# Shaping a nanobody against holo-[acyl-carrier-protein] synthase

Our target is holo-[acyl-carrier-protein] synthase, the enzyme that attaches the phosphopantetheine arm to acyl carrier protein.

Here is the target sequence: MIQGIGVDIIKIERIKKAIERSGKGFIDRVFTIGEQNYCLSMKNKFQHFAVRFAAKEAVLKTFGLGWNSISWKSIEVVNDENGSPMVILHGKIKTVSPGKMFISLSHFEEYAIAFVILEKS

And here is our starting binder, a nanobody: QVQLVESGGGLVQAGGSLRLSCGASGTTVSDYDMGWYRQASGKQRELVASIFTDGGTDYADSVKGRFTISRDNAKNTVYLQMNSLKPEDTAVYYCKADDTKDPDGDDYWGQGTQVTVSS

Backbone model:
Amino acid sequence: MIQGIGVDIIKIERIKKAIERSGKGFIDRVFTIGEQNYCLSMKNKFQHFAVRFAAKEAVLKTFGLGWNSISWKSIEVVNDENGSPMVILHGKIKTVSPGKMFISLSHFEEYAIAFVILEKS
Amino acid sequence: QVQLVESGGGLVQAGGSLRLSCGASGTTVSDYDMGWYRQASGKQRELVASIFTDGGTDYADSVKGRFTISRDNAKNTVYLQMNSLKPEDTAVYYCKADDTKDPDGDDYWGQGTQVTVSS
Repeated sequence: MIQGIGVDIIKIERIKKAIERSGKGFIDRVFTIGEQNYCLSMKNKFQHFAVRFAAKEAVLKTFGLGWNSISWKSIEVVNDENGSPMVILHGKIKTVSPGKMFISLSHFEEYAIAFVILEKS
Repeated sequence: QVQLVESGGGLVQAGGSLRLSCGASGTTVSDYDMGWYRQASGKQRELVASIFTDGGTDYADSVKGRFTISRDNAKNTVYLQMNSLKPEDTAVYYCKADDTKDPDGDDYWGQGTQVTVSS
């Protein structure tokens, strides 16, 4: 049964400017070491950072009102062996999630979008 | 006013262990993502371990399995247990507190503690 839906869209330029302005400070605050390694290995690194930022926002939206003490890094986007994106939860949010998350990522021109469904088992 | 003070550094033989401590005042360590960074002479500061507000952890590949970050909320202190130390672990180690509410927010840093690993 679907328990929540989250979507977020972001301008890639916003993330690019944040990285260019703050450098490692912004990157280290928002992204896991694994996410950083993946994005920095990619040709379109800012696109990959931006879509992960949107994904974290989308995941937060699936949990509903009053949920505001989650580290950005407790929501990690990884790619499986086939390149498909997945969400890994860390810390206490991992234990309170009522089910499985499904994620889809896309980009077009200057925008990145993430869509998340939370399904109860 | 957040203040962070590192301690526990020193000289140690390769293969040895050290435990670094980061005591906080003016705040509660569980309200921040806490991190340990290191800077070797002539190199850029690098993140080696993080502990998140909700208890999650993250490690650099170079220290996985050897270093453990932990938090003691009663003592308002974050630790870095460093085992199987190598000469390449020689660096100044810094504690950092990150505000999790604002991705563009301010950081707080300690003054650092020297770790020297002799061969």

The site includes helical stretches around target Arg29 and Lys73, and loops around Ser71 and His90. We number each chain sequentially, without an antibody numbering scheme. Every structure and binding change you will meet is computed, not measured. Each round mutates the best binder so far, the parent sequence.

## Round 1: Asp54 to Glu, Asp58 to Ser

If we make these two CDR2 mutations, binding is likely to be far poorer. In the parent, Asp54 hydrogen-bonds to target Ser74 and pairs backbones with Lys92, while Asp58 rests against Thr32 and Ile33 and bonds to the Ile33 backbone. The variant cannot be placed reliably. Lengthening one side chain and shortening the other may upset those bonds, but we cannot separate the effects.

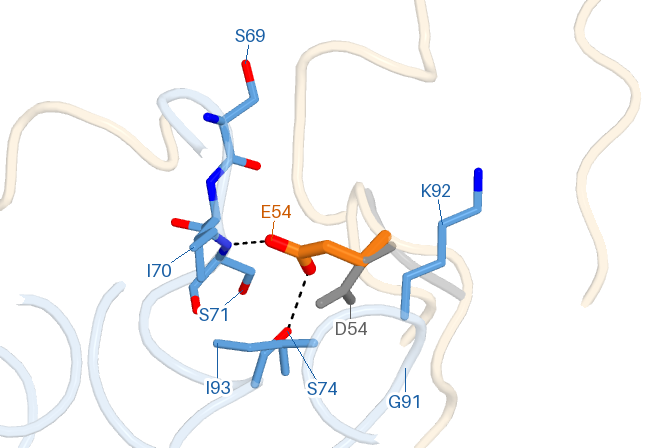
Asp54 to Glu near target Ser74 and Lys92, with the old side chain gray, the new orange and target residues blue. Dashes in these pictures mark polar contacts in a single prediction; the text counts only contacts that most of the models share.

## Round 2: Asp98 to Lys

Carrying Lys98 in CDR3, the binder is predicted to interact far more weakly than its parent. Asp98 lies against target Arg29, and the mutant finds no dependable orientation. A positive charge beside that arginine is plausibly repelled.

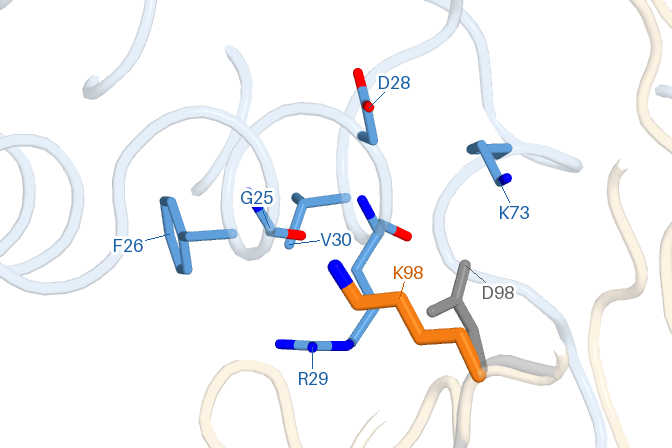
Asp98 to Lys, overlaid on the parent's pose, near target Arg29 and Lys73.

## Round 3: Asp33 to Trp

Binding-wise, the Trp33 variant is predicted to be severely impaired. In CDR1, Asp33 hydrogen-bonds to target Ser71 and lies against Lys73, forming a salt bridge. Tryptophan adds bulk and cannot supply that charge, which may be why no clear complex emerges.

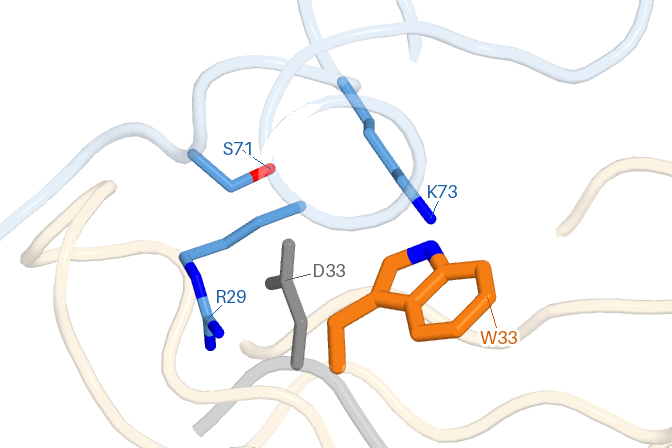
Asp33 to Trp beside target Ser71 and Lys73.

## Round 4: Thr100 to Asp

If CDR3 gets Asp100, binding is likely to be poorer. Threonine only grazes target Trp72, and aspartate only grazes Ser71 and Trp72. The contacts explain little, though shedding water from a charge that gains no partner could be costly.

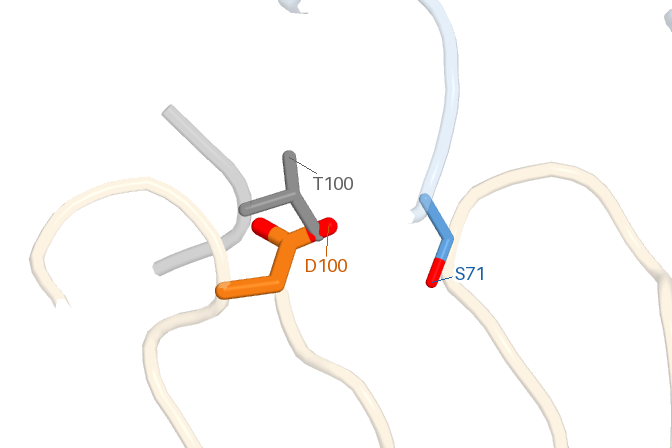
Thr100 to Asp near target Ser71.

## Round 5: Asp33 to Ser, Asp104 to Glu

Carrying both mutations, the binder has a much weaker predicted interaction and an uncertain placement. Serine cannot keep Asp33's salt bridge to target Lys73, whereas Asp104, in CDR3, only brushes Phe26 and Arg29 in the parent. The lost charge is the natural suspect, but this pair cannot prove it.

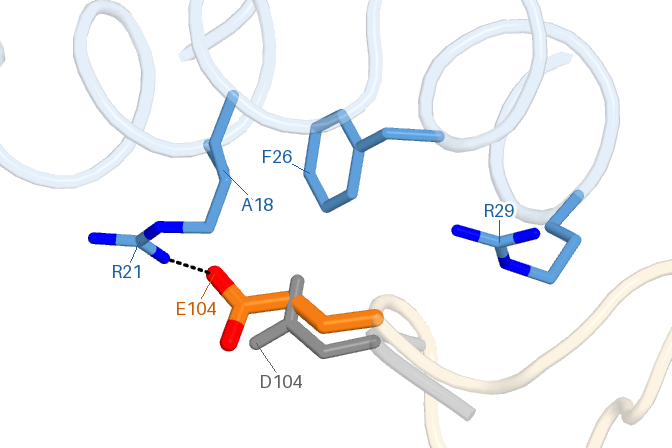
Asp104 to Glu among target Ala18, Arg21, Phe26 and Arg29.

## Round 6: Gly105 to Thr

Binding-wise, the Thr105 variant is expected to be impaired. The backbone of Gly105, in CDR3, hydrogen-bonds to target Arg29, while threonine keeps only a faint contact. Its branched side chain may restrict the backbone shape that this bond needs.

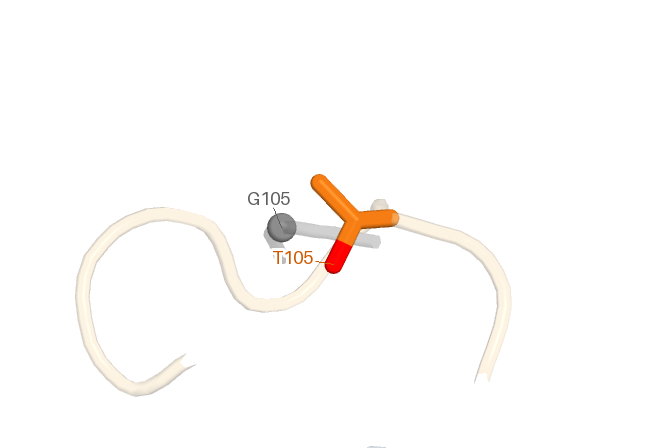
Gly105 to Thr, with no target residue close enough to draw.

## Round 7: Gly56 to Asp, Asp104 to Asn

If both mutations are made, binding is likely to be much poorer. Gly56, in CDR2, skims target His90 and Gly91, and Asp104 skims Phe26 and Arg29. The variant has no trustworthy bound structure. Crowding at 56 or lost charge at 104 could contribute, but such light contacts leave the cause open.

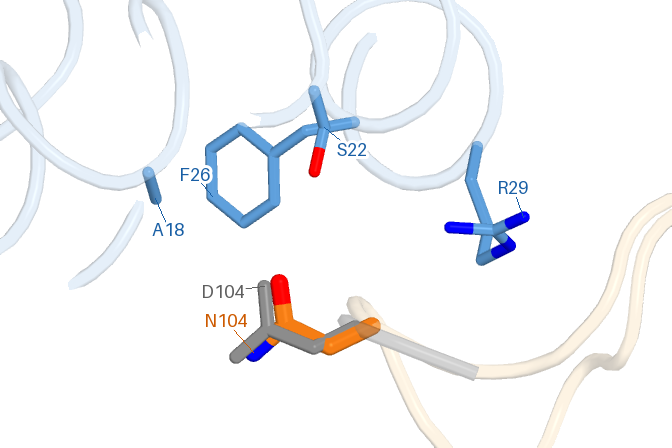
Asp104 to Asn near target Phe26 and Arg29.

## Round 8: Asp58 to Asn

Carrying Asn58, the binder is modelled as binding far more weakly, with no settled position on the target. Asparagine nearly matches aspartate in size but is neutral, with one oxygen replaced by a hydrogen-bond donor. Perhaps the bond to the backbone of target Ile33 needs the carboxylate.

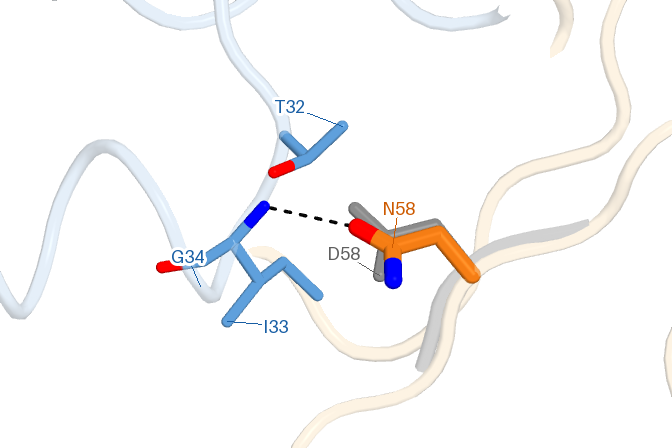
Asp58 to Asn beside target Thr32, Ile33 and Gly34.

## Round 9: Phe52 to Asn

Binding-wise, the Asn52 variant is predicted to be badly impaired. The ring of Phe52, in CDR2, lies across target Ser71, Lys73 and Ser74, and without it the docking becomes uncertain. Even polar residues offer carbon surface, which a small amide probably covers poorly.

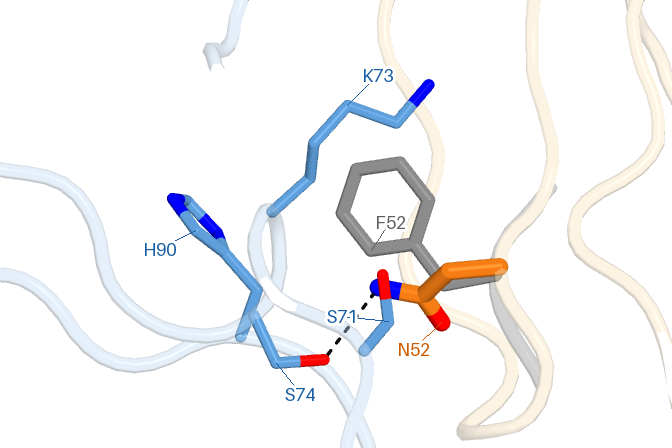
Phe52 to Asn facing target Ser71, Lys73 and Ser74.

## Round 10: Tyr59 to Phe, Asp104 to Glu

If we make this pair, binding is likely to be better. Position 59, in CDR2, grazes target Ile33 with either ring. At 104, aspartate's light touch on Phe26 and Arg29 becomes close contact with Ala18 and Phe26, presumably through glutamate's extra reach. That is the visible gain, although neither mutation is tested alone. Both enter the parent sequence.

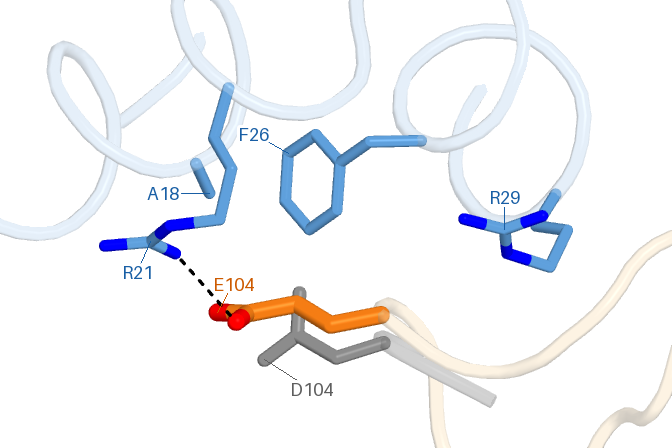
Asp104 to Glu near target Ala18, Arg21 and Phe26.

## Round 11: Gly55 to Tyr, Asp58 to Phe

Carrying these two CDR2 aromatics, the binder is expected to interact far more weakly than its parent. Gly55 sits lightly against target Gly91, where a ring may not fit, and phenylalanine cannot reproduce Asp58's side-chain bond to the Ile33 backbone. Either could explain why the complex is poorly defined.

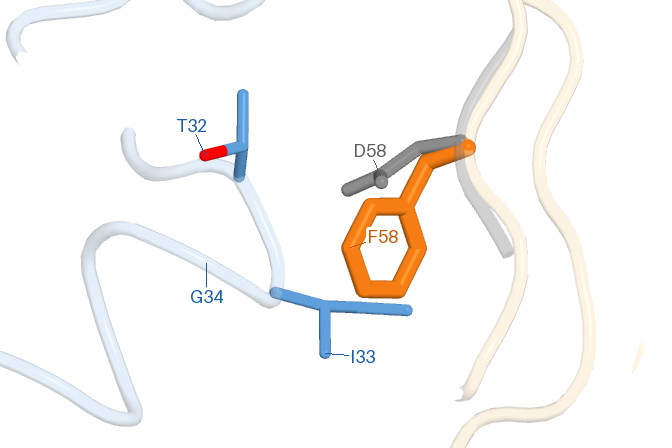
Asp58 to Phe, overlaid on the parent's pose, near target Thr32 and Ile33.

## Round 12: Thr53 to Ile

Binding-wise, the Ile53 variant is predicted to be improved. In CDR2, threonine just reaches target Ile70 and Ser71, whereas isoleucine nestles against Ser69, Ile70 and Ser71. It keeps the branched shape and adds nonpolar bulk, apparently filling space along this loop. We carry it forward.

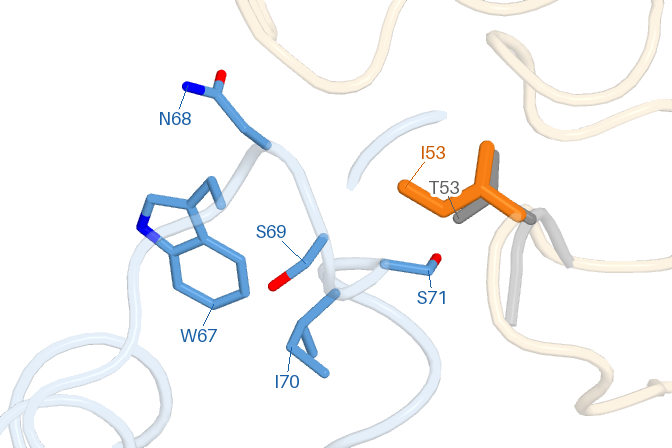
Thr53 to Ile along target Ser69, Ile70 and Ser71.

## Round 13: Asp107 to Lys

If CDR3 gets Lys107, binding is likely to be comparable. The salt bridge from Asp107 to target Arg29 goes, and lysine only brushes Gly25 and Arg29. Binder Asp33 also loses its close fit against Lys73. However, binder Asp98 now bridges to Arg29 and the Asp99 backbone bonds to it, which may compensate. The parent keeps Asp107.

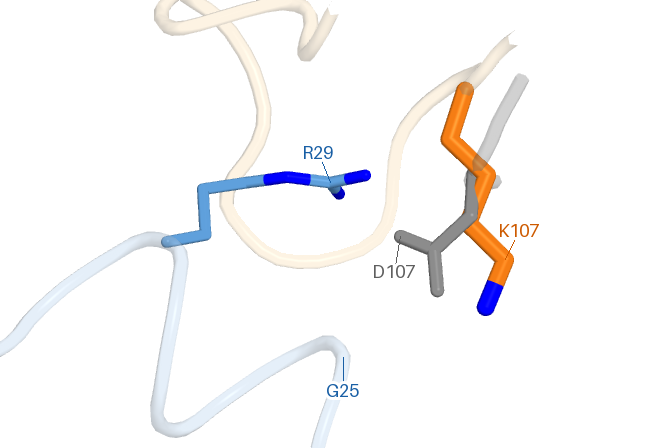
Asp107 to Lys near target Gly25 and Arg29.

## Round 14: Thr28 to Ile, Ile53 to Thr

Carrying both mutations, the binder has a weaker predicted interaction than its parent. Position 28, in CDR1, makes no lasting target contact either way. Threonine at 53 loosens the fit against target Ser69, Ile70 and Ser71. Given round 12, that reversal is the likelier cause.

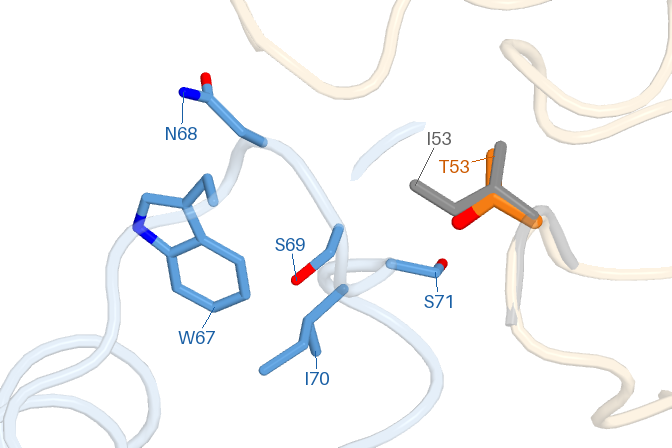
Ile53 to Thr beside target Ser69, Ile70 and Ser71.

## Round 15: Thr100 to Asp

Binding-wise, the Asp100 variant of this newer parent is predicted to be impaired. Here Thr100 makes a backbone hydrogen bond to target Trp72, but aspartate merely skims Ile70, Ser71 and Trp72. Binder Pro103 also loses its close contact with Trp72. A new bond from binder Asp54 to the Ser71 backbone seems too little to compensate.

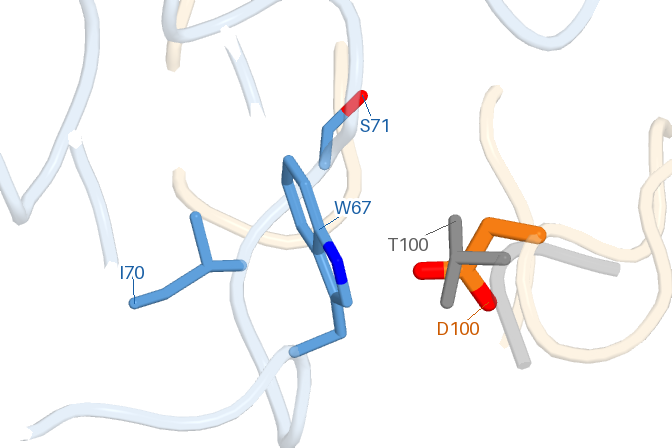
Thr100 to Asp near target Trp67, Ile70 and Ser71.

## Round 16: Asp54 to Leu, Gly56 to Asn

If both CDR2 mutations are made, binding is likely to be far poorer, with no reliable arrangement of the two proteins. Leucine cannot make Asp54's side-chain hydrogen bond to target Ser74, and asparagine adds bulk near His90 and Gly91. Either might also disturb the backbone pairing with Lys92.

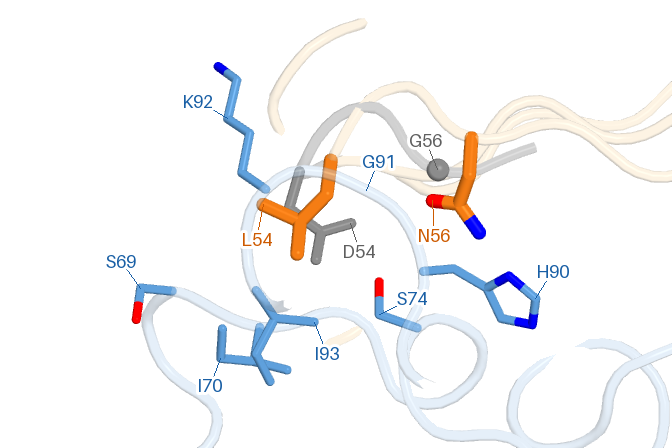
Asp54 to Leu and Gly56 to Asn near target Ser74, His90, Gly91 and Lys92.

## Round 17: Ile53 to Thr, Glu104 to Tyr

Carrying this pair, the binder is expected to bind more weakly. Thr53 retains only a slight contact with target Ser71. In this parent, Glu104 contacts Ala18 and Phe26 and forms a salt bridge with Arg21. Tyrosine keeps the first two contacts and trades the bridge for hydrogen bonds, to Arg14 and from its backbone to Arg21. Because losing Ile53 could alone explain the drop, tyrosine's effect remains unclear.

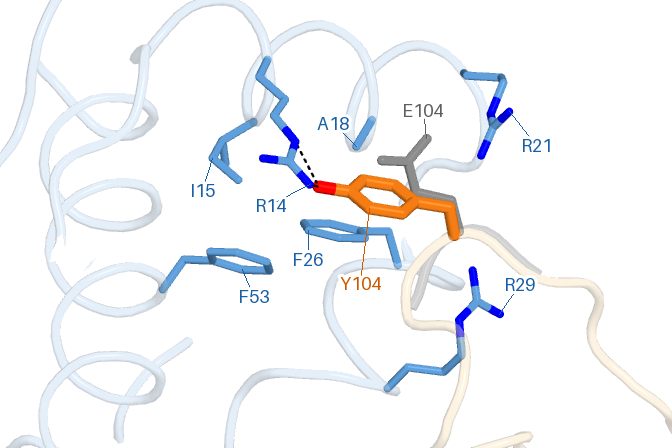
Glu104 to Tyr among target Arg14, Ala18, Arg21 and Phe26.

## Round 18: Thr100 to Gly

Binding-wise, the Gly100 variant is predicted to be improved. The hydrogen bond to target Trp72 now runs backbone to backbone. Elsewhere in CDR3, the Lys101 backbone bonds to Trp72, Asp98 gains a salt bridge to Lys73, and Pro103 meets Val30, although Glu104 loses its close contacts with Ala18 and Phe26. Removing the side chain seems to let the loop settle more favorably. Gly100 joins the parent sequence.

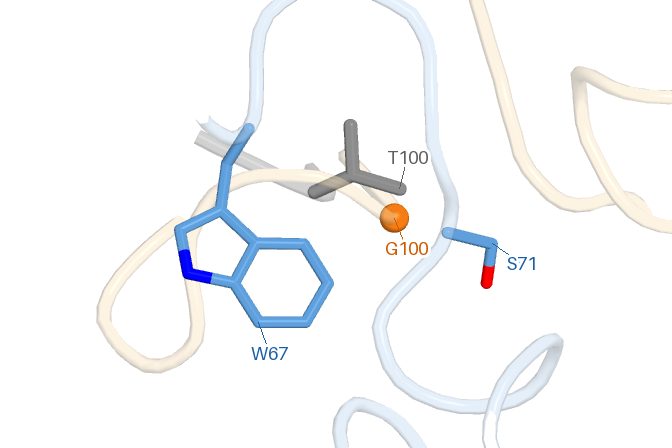
Thr100 to Gly near target Trp67 and Ser71.

## Round 19: Gly100 to Ile

If we install Ile100, binding is likely to be far poorer. A backbone hydrogen bond to target Trp72 survives, but binder Asp33 and Asp98 both lose their salt bridges to Lys73, and binder Lys96 comes near the like-charged Arg29. Glu104 gains a bridge to Arg14 and contact with Phe26, apparently not enough. The bulky side chain probably shifts the loop.

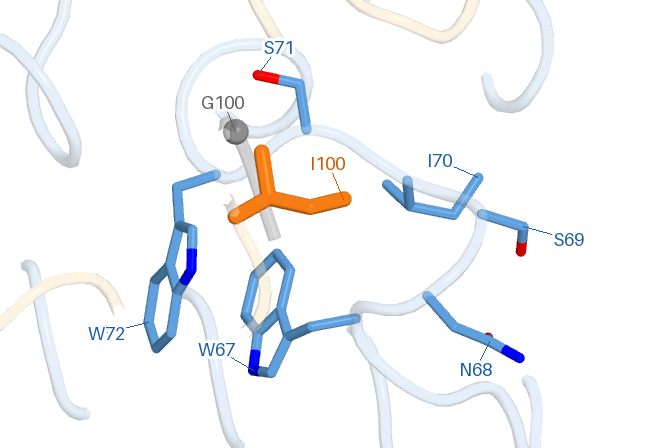
Gly100 to Ile beside the target stretch from Trp67 to Trp72.

## What this target wants

The best design comes from round 18 and carries Thr53 to Ile, Tyr59 to Phe, Thr100 to Gly and Asp104 to Glu. Its interface is modelled with confidence, and it is predicted to bind far better than our starting nanobody.

Here is its sequence: QVQLVESGGGLVQAGGSLRLSCGASGTTVSDYDMGWYRQASGKQRELVASIFIDGGTDFADSVKGRFTISRDNAKNTVYLQMNSLKPEDTAVYYCKADDGKDPEGDDYWGQGTQVTVSS

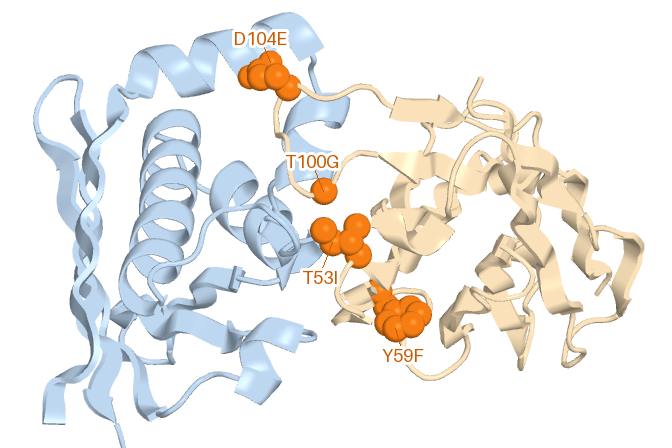
The final complex, with the target pale blue, the binder pale orange and side chains that differ from the start as orange spheres.

The predictions favor acidic side chains facing the target's positive charges: binder Asp33 and Asp98 at Lys73, Glu104 at Arg21, and Asp107 at Arg29, though that last one appears replaceable. They also favor keeping Asp58 at the Ile33 backbone and, on evidence from paired mutations only, Asp54 at Ser74.

For close fit, they favor aromatic Phe52 across target Ser71, Lys73 and Ser74, and nonpolar Ile53 along Ser69 to Ser71. Binder Pro103 sits among Phe26, Val30, Phe53 and Trp72, while framework Tyr37 and Leu47 meet Asp28 and Ile33, but these three are never varied.

Finally, they favor glycine at binder positions 100 and 105, where the backbone bonds to target Trp72 and Arg29. They argue against charge or bulk at 100, a positive charge at 98, and giving up the carboxylates at 33 and 58, where even the modest step from Asp58 to Asn is predicted to cost a great deal.